# A nanobody at the strand edge of an Anaerotignum metallopeptidase

The starting nanobody laid its CDR3 loop along a strand of its target, a metallopeptidase family protein from an unclassified Anaerotignum. All structures and binding effects described here were inferred by computation, not observed.

Target sequence: MISMEEFEILADQVANEIPSVFYNGLNGGIRLKEEERLHPLSREKAPVYILGLYIKDEFLGCRIELYYGSFAKVCRNFVKERMIKEIRDVLRHEFQHHVEIMCGNIDLILEDEKELKKIEKRRRRNM

Starting nanobody: QVQLVESGGGLVQAGGSLRLSCAASGRLSDNTIFGWFRQAPGKERDIVAAIGARTDTTYYADSVKGRFTISRDNAKNTVYLQMNSLKPEDTAVYYCNADTYHVSSHVAIISWGQGTQVTVSS

Modelled complex:
Amino acid sequence: MISMEEFEILADQVANEIPSVFYNGLNGGIRLKEEERLHPLSREKAPVYILGLYIKDEFLGCRIELYYGSFAKVCRNFVKERMIKEIRDVLRHEFQHHVEIMCGNIDLILEDEKELKKIEKRRRRNM
Amino acid sequence: QVQLVESGGGLVQAGGSLRLSCAASGRLSDNTIFGWFRQAPGKERDIVAAIGARTDTTYYADSVKGRFTISRDNAKNTVYLQMNSLKPEDTAVYYCNADTYHVSSHVAIISWGQGTQVTVSS
């Protein structure tokens, strides 16, 4: 298993791949946690580890957290290249949540997202 | 979206007791973790206690263990903090929060109440 220090280096490399526009509104940034994070539905004999989490805090703002301790449990046998891929997949997933939440705030002005999908569906059928 | 309203704060003498209430409304999930936090003047907001929405699992900060009890009433969507043997150092604004997981379990929405003042006099 790579060290926390090596994990930080890899996470920084992956974070730099993400276009700057995706960081808009991510005022808490990406935070690397040494601890593991268990899913609330975990049981003592069936733990479910959270690798990354998108957090919308109405007081502190929006951030992404990555949990090195969880990676150490789930990805202990990963070589460097596979670890980079896993970090990338996790960060991309958490940024997708960020975009969805930010677009949801914008889409409140355009309340008809369901109507647009309905129109698109009709156009595809009429082809 | 969850709205939280705290009540029960006030002025109390050292050694006294208070019971804080946090009424939750809106869309709650089984994955919500409720917490009490406090902020003294010039200090950061610190965790006091937490309780899971689906389990009786509780957490207490070391400074309040044995004196404070967090509990919940699911029928009323209300979380309580029973504070006994109060000390002047417990003086703070107490905030309720709700840490709600959504469909992916990779998203947490944290909602905060307005806070309620607790003042413990010598």

Numbering runs sequentially along each chain, not by an antibody scheme. The backbones of binder His106, Ala108 and Ile110 hydrogen-bonded to those of target Tyr54, Lys56 and Glu58. Binder Asp99 formed a salt bridge with target Arg37, while the framework's Arg45 and Trp112 rested against target Phe59. Each round modified the parent, the best design up to that point.

## The strand and the loop around target Pro40

Round 1 introduced Val107Ile+Ile109Thr. Binder Val107 had lain against target Tyr54 and His97, and binder Ile109 against target Lys56. The predicted effect was positive, and the variant became the parent. Both positions kept their partners. Binder Asn31 gained contact with target Pro40 and binder Ala108 with target Leu53, although binder His106 lost its backbone bond. Isoleucine may have filled its site better, or threonine may have suited the polar lysine.

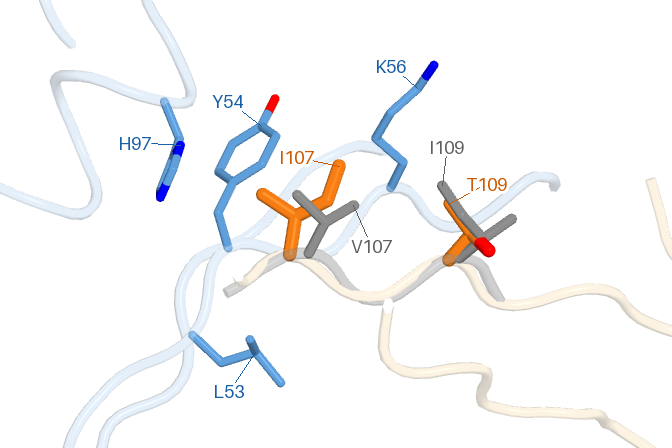
Val107Ile+Ile109Thr near target Tyr54, Lys56 and His97, with the old binder laid onto the new pose, old side chains gray, new ones orange and target residues blue. Dashes in these pictures mark polar contacts in a single prediction; the description keeps to bonds found in a majority of the models.

In round 2 came Arg27Asp+Tyr101Met+Ser105His. Binder Arg27 had no lasting contact, but Tyr101 nestled among target His39, Pro40, Ile50 and Leu53, and the Ser105 backbone bonded to target His97. Predicted binding was much weaker, and the parent stayed. The variant could not be placed reliably. Loss of the broad tyrosine ring was a plausible cause.

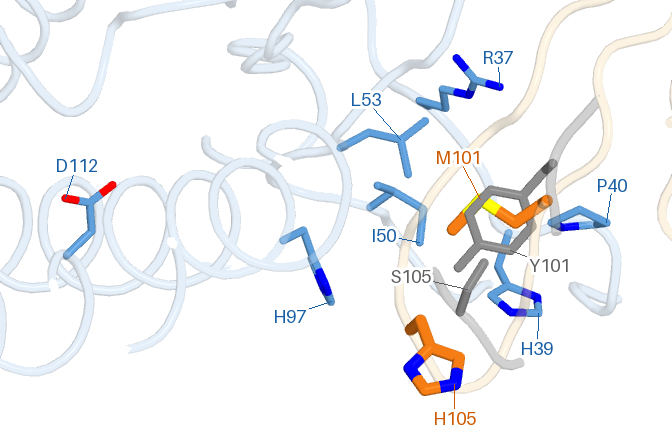
Tyr101Met and Ser105His with target His39, Pro40, Ile50, Leu53 and His97.

Round 3 combined Asn31Thr+Val103Leu+His106Gly. Binder Asn31 had touched target Pro40 and Val103 target His39, while His106 only grazed target Leu53, Glu94 and His97. A large predicted gain made this the new parent. Thr31 stayed on Pro40, Leu103 reached target Pro40 and Leu41, and Gly106 remained marginal. The longer leucine may have covered the nonpolar loop better, and glycine may have eased the bend in CDR3, but their contributions were not separated.

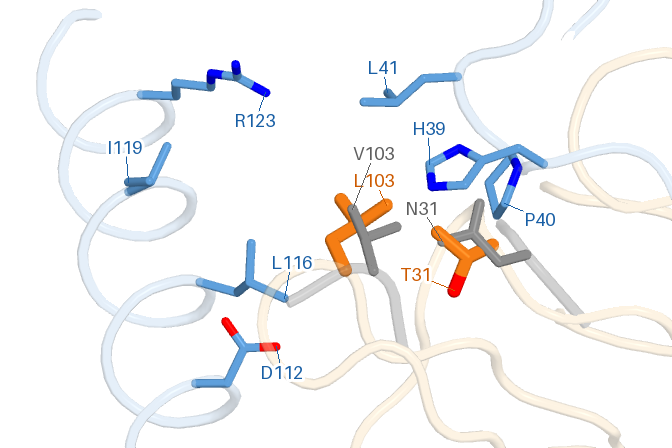
Val103Leu and Asn31Thr beside target His39, Pro40 and Leu41.

Round 4 tested Thr31Val+Thr109Pro+Ile110Tyr. Binder Thr31 sat on target Pro40, and Thr109 brushed target Lys56. Binder Ile110 lay against target Ile55 and Asp57, between its backbone partners Lys56 and Glu58. The set was predicted to be severely damaging and was dropped. No dependable pose emerged. Proline, with its restricted backbone, could have distorted the paired strand.

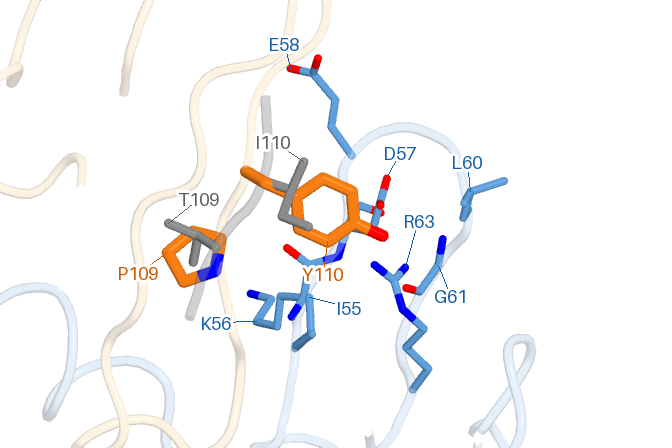
Ile110Tyr and Thr109Pro near target Ile55, Lys56, Asp57 and Glu58, with the variant laid onto the earlier pose.

## The CDR3 tip and its flanking contacts

Gly52Ser+Ser104Arg+Ser105Thr made up round 5. Binder Gly52 had no steady partner, both serines skimmed target Asp112, and Ser105 also skimmed target His97. The combination was predicted to be advantageous and was carried forward. Ser52 and Arg104 made no persistent contact, and Thr105 only just reached His97, but binder Arg54 acquired a hydrogen bond to the backbone of target Pro40. The substituted residues' own contacts did not explain the gain, which may have been indirect.

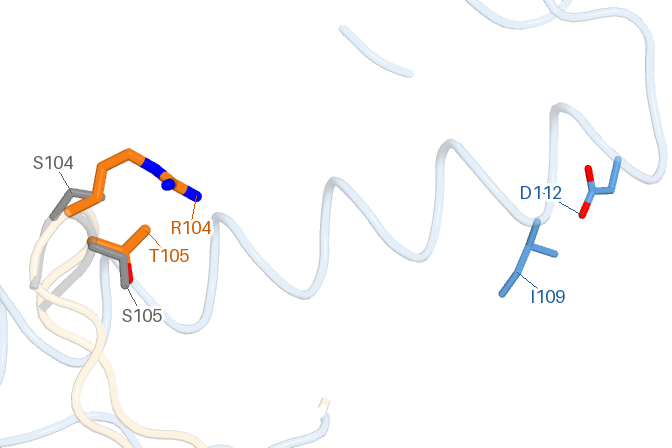
Ser104Arg and Ser105Thr with target Ile109 and Asp112.

Round 6 paired Tyr101Ile+Ile110Phe, altering the binder's ring by target Pro40 and its branched side chain by target Ile55. A large predicted loss left the parent in place. The complex had no convincing arrangement. Both replacements were hydrophobic, which suggested that shape mattered at one or both sites.

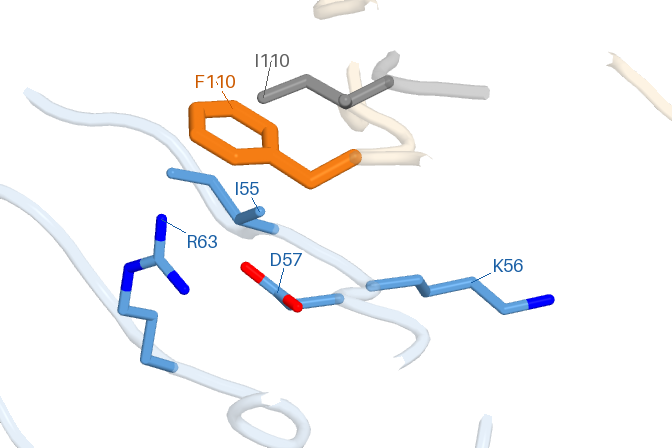
Ile110Phe beside target Ile55, Lys56, Asp57 and Arg63.

Round 7 brought Tyr101Arg+Thr105Phe+Thr109Val. Besides the tyrosine's patch, this involved binder Thr105's faint contact with target His97 and Thr109's contact with target Lys56. The predicted effect was strongly negative, and the variant was discarded. Its position on the target was uncertain. Arginine would have put a charge on a largely nonpolar surface near target Arg37, a possible liability.

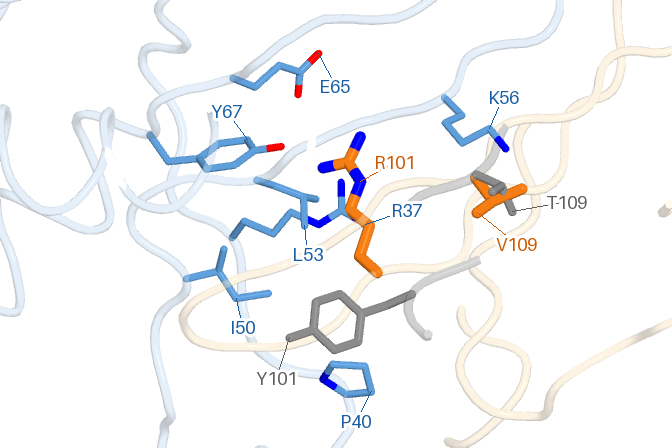
Tyr101Arg and Thr109Val near target Arg37, Pro40, Leu53 and Lys56, with the variant laid onto the earlier pose.

In round 8, Arg54Asp+Thr105Arg+Thr109Ile replaced the binder residues that bonded to target Pro40, grazed His97 and leaned on Lys56, respectively. Predicted binding fell far below that of the parent, which was retained. The pose shifted, and binder Arg105 gained a salt bridge to target Glu100, a backbone bond to His97 and contact with Leu108. However, binder Asp54 had no stable partner, and Ile109 scarcely met Lys56. Aspartate cannot normally donate a hydrogen bond to a backbone carbonyl, and the new contacts evidently did not compensate.

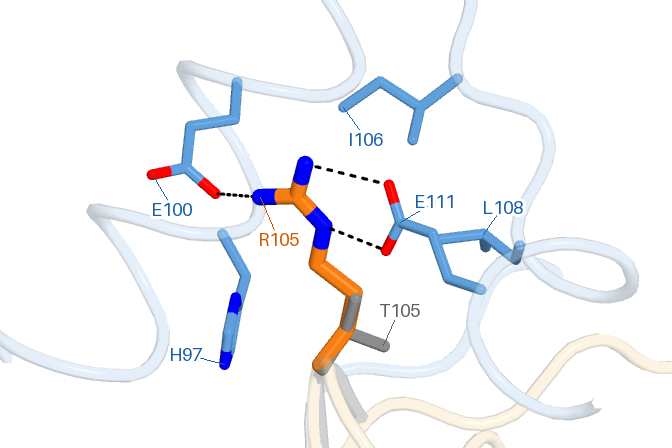
Thr105Arg with target His97, Glu100 and Leu108, the old binder laid onto the new pose.

## Side chains along the paired strand

Round 9 examined Thr31Met+Ile107Val+Ala108Gly. Binder Thr31 had met target Pro40, and Ile107 target Tyr54 and His97. Binder Ala108 touched target Leu53 and paired with the backbone of Tyr54 and Lys56. The result was a steep predicted loss, and nothing was kept. No binding mode could be assigned with confidence. Trimming both strand residues probably reduced packing, and glycine may have loosened the strand.

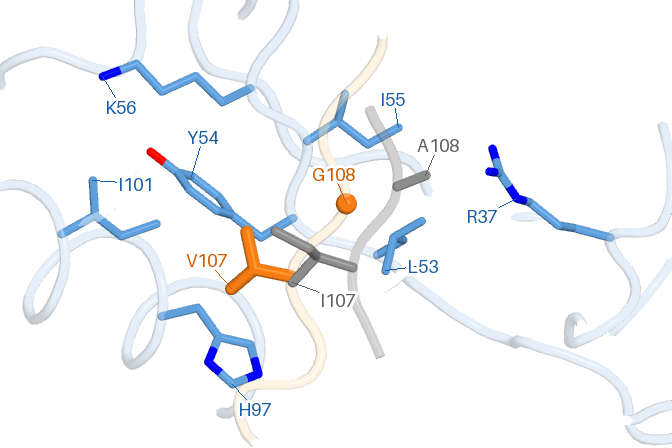
Ala108Gly and Ile107Val along target Leu53, Tyr54, Lys56 and His97.

Round 10 applied Ile107Val+Thr109Ile, restoring the binder's original residues opposite target Tyr54 and His97 and opposite Lys56. Predicted binding was weaker, so the parent stood. Val107 kept both partners, but Ile109 made only glancing contact with Lys56. This mirrored round 1 and supported the isoleucine and threonine as a pair, without showing which mattered more.

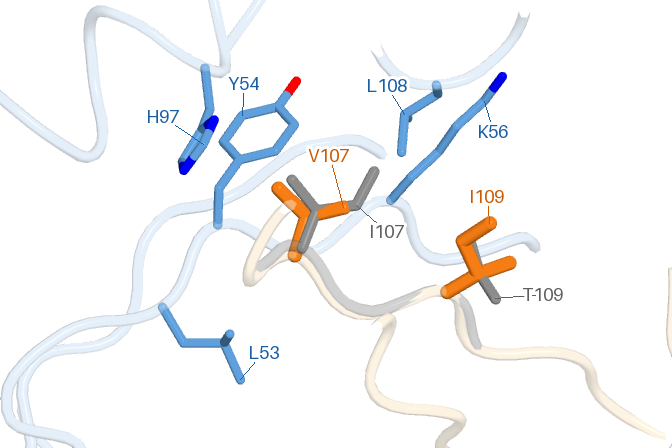
Ile107Val+Thr109Ile near target Tyr54, Lys56 and His97, with the old binder laid onto the new pose.

Round 11 involved Asp99Tyr+Ile110Tyr+Ser111Asn. Binder Asp99 had held the salt bridge to target Arg37, Ile110 had lain on target Ile55 and Asp57, and Ser111 had brushed target Glu58. The substitutions were predicted to be highly damaging and were not adopted. In a shifted pose, Tyr99 hydrogen-bonded to Arg37, Tyr110 preserved the isoleucine's contacts, and Asn111 bonded to and lay against Glu58. Binder Arg54 lost its bond to target Pro40. That loss and the missing charge pair may have outweighed the additions.

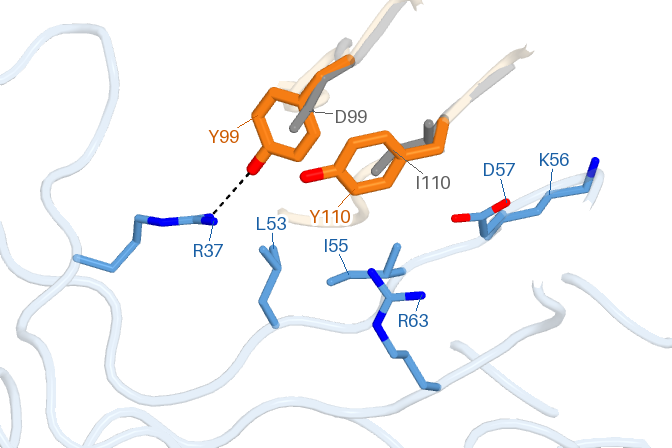
Ile110Tyr and Asp99Tyr near target Arg37, Ile55 and Asp57, with the old binder laid onto the new pose.

## Target Pro40, Leu41 and the neighboring strand

Round 12 joined Arg54Phe+Leu103Asn+Gly106Ser. Binder Arg54 had bonded to target Pro40, Leu103 had covered target Leu41, and Gly106 had hovered by target Leu53 and His97. The predicted effect was sharply negative, leaving the parent unchanged. Phe54 settled against target Leu41 and Arg43, Asn103 hydrogen-bonded to target His39, and Ser106 stayed peripheral. Binder Thr31 also reached target Leu41, and Ser111 bonded to target Glu58. These contacts were apparently poor substitutes for the arginine's bond and the leucine's nonpolar cover.

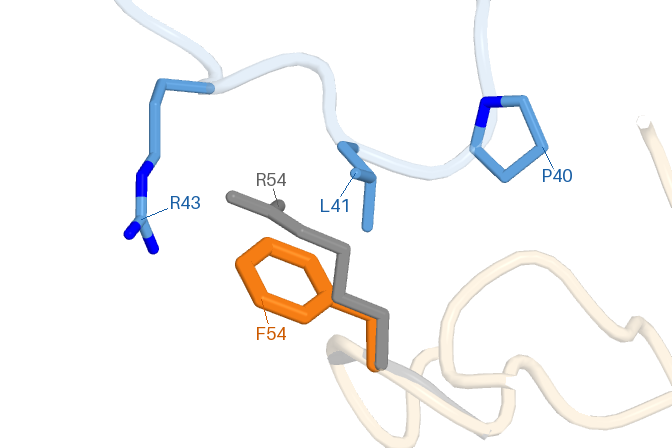
Arg54Phe beside target Pro40, Leu41 and Arg43, with the old binder laid onto the new pose.

For round 13, Tyr101Gln+Gly106Tyr+Ile110Leu changed the binder's ring near target Pro40, its glycine near Leu53 and its isoleucine on Ile55. A heavy predicted loss followed, and the variant was set aside. It found no reliable pose. Glutamine lacked the ring's flat packing surface, although the other substitutions could also have been responsible.

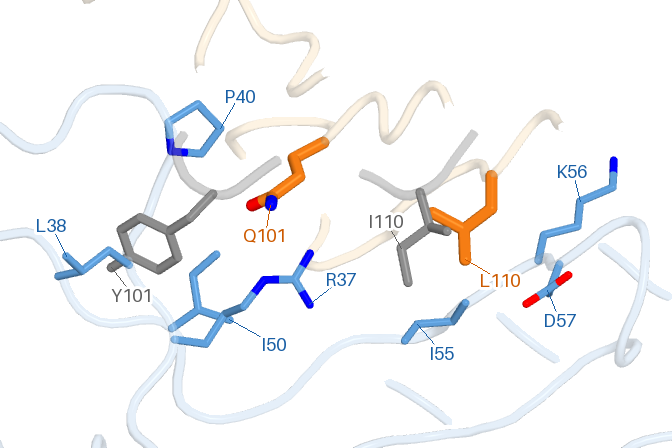
Ile110Leu and Tyr101Gln with target Pro40, Ile50, Ile55 and Asp57.

Round 14 made Arg54Ile+Ile107Pro+Ala108Lys. Binder Arg54 had held target Pro40, Ile107 had packed against target Tyr54 and His97, and Ala108 had paired with the target strand beside Leu53. Predicted binding was far weaker, and the parent remained. The placement was unresolved. Proline may have disrupted the strand, lysine may have crowded the alanine's site, and isoleucine had no side-chain donor for Pro40.

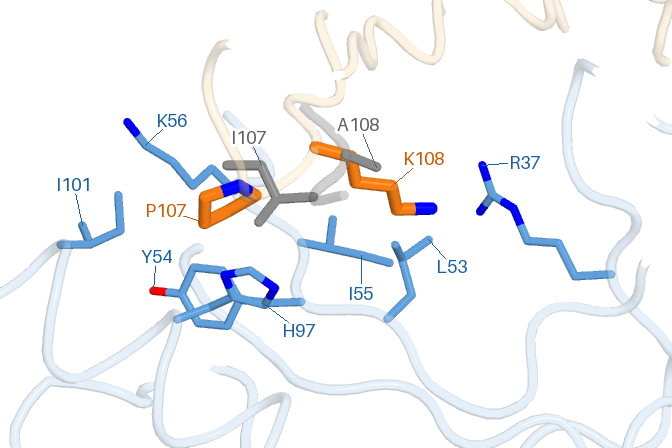
Ala108Lys and Ile107Pro near target Leu53, Tyr54, Lys56 and His97, with the variant laid onto the earlier pose.

Round 15 used Leu103Phe+Gly106Leu+Ile110Leu, at binder positions facing target Leu41, Leu53 and Ile55, respectively. This set was predicted to be very damaging and was not retained. No trustworthy pose was obtained. Added bulk at 103 or 106 may have hindered the loop, or leucine may have supported the strand less well than β-branched isoleucine.

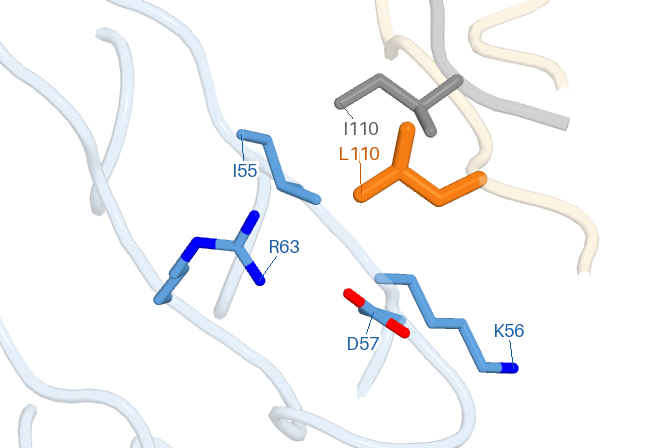
Ile110Leu beside target Ile55, Lys56, Asp57 and Arg63.

## The interface as a whole

The best design was that of round 5, carrying Asn31Thr+Gly52Ser+Val103Leu+Ser104Arg+Ser105Thr+His106Gly+Val107Ile+Ile109Thr. Its interface was modelled with confidence, and its predicted binding was much stronger than that of the start.

Final nanobody: QVQLVESGGGLVQAGGSLRLSCAASGRLSDTTIFGWFRQAPGKERDIVAAISARTDTTYYADSVKGRFTISRDNAKNTVYLQMNSLKPEDTAVYYCNADTYHLRTGIATISWGQGTQVTVSS

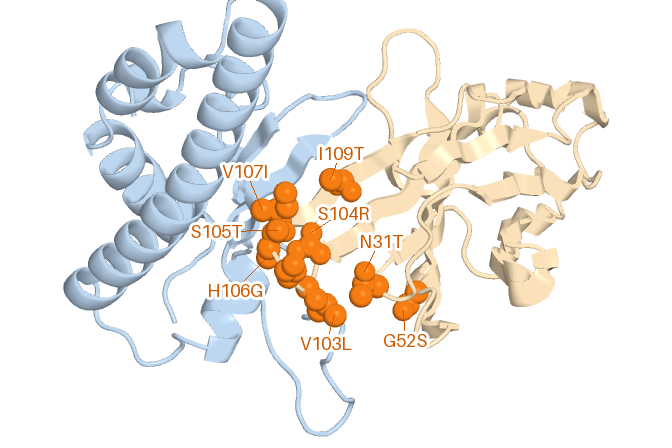
The final complex, with the target pale blue, the binder pale orange and side chains that differ from the start as orange spheres.

The predictions favored a binder that paired with the target's strand from Tyr54 to Glu58. On the binder, this meant Ile107 against target Tyr54 and His97, a small Ala108 by Leu53, a polar Thr109 by Lys56, and a β-branched Ile110 on Ile55. Framework Arg45 and Trp112 closed that end against target Phe59.

At the target's Arg37 to Leu41 loop, they favored an acid at binder position 99, a tyrosine ring at 101, leucine at 103, threonine at 31 and arginine as a hydrogen-bond donor at 54, with glycine at 106 leading into the strand.

Every variant that replaced binder Tyr101, Ile110 or Arg54 brought a large predicted loss, as did those placing proline or glycine at 107 to 109. Since substitutions always came in groups, these were cautions rather than isolated effects. The predictions also argued against giving up established contacts for new ones elsewhere, even for a new salt bridge.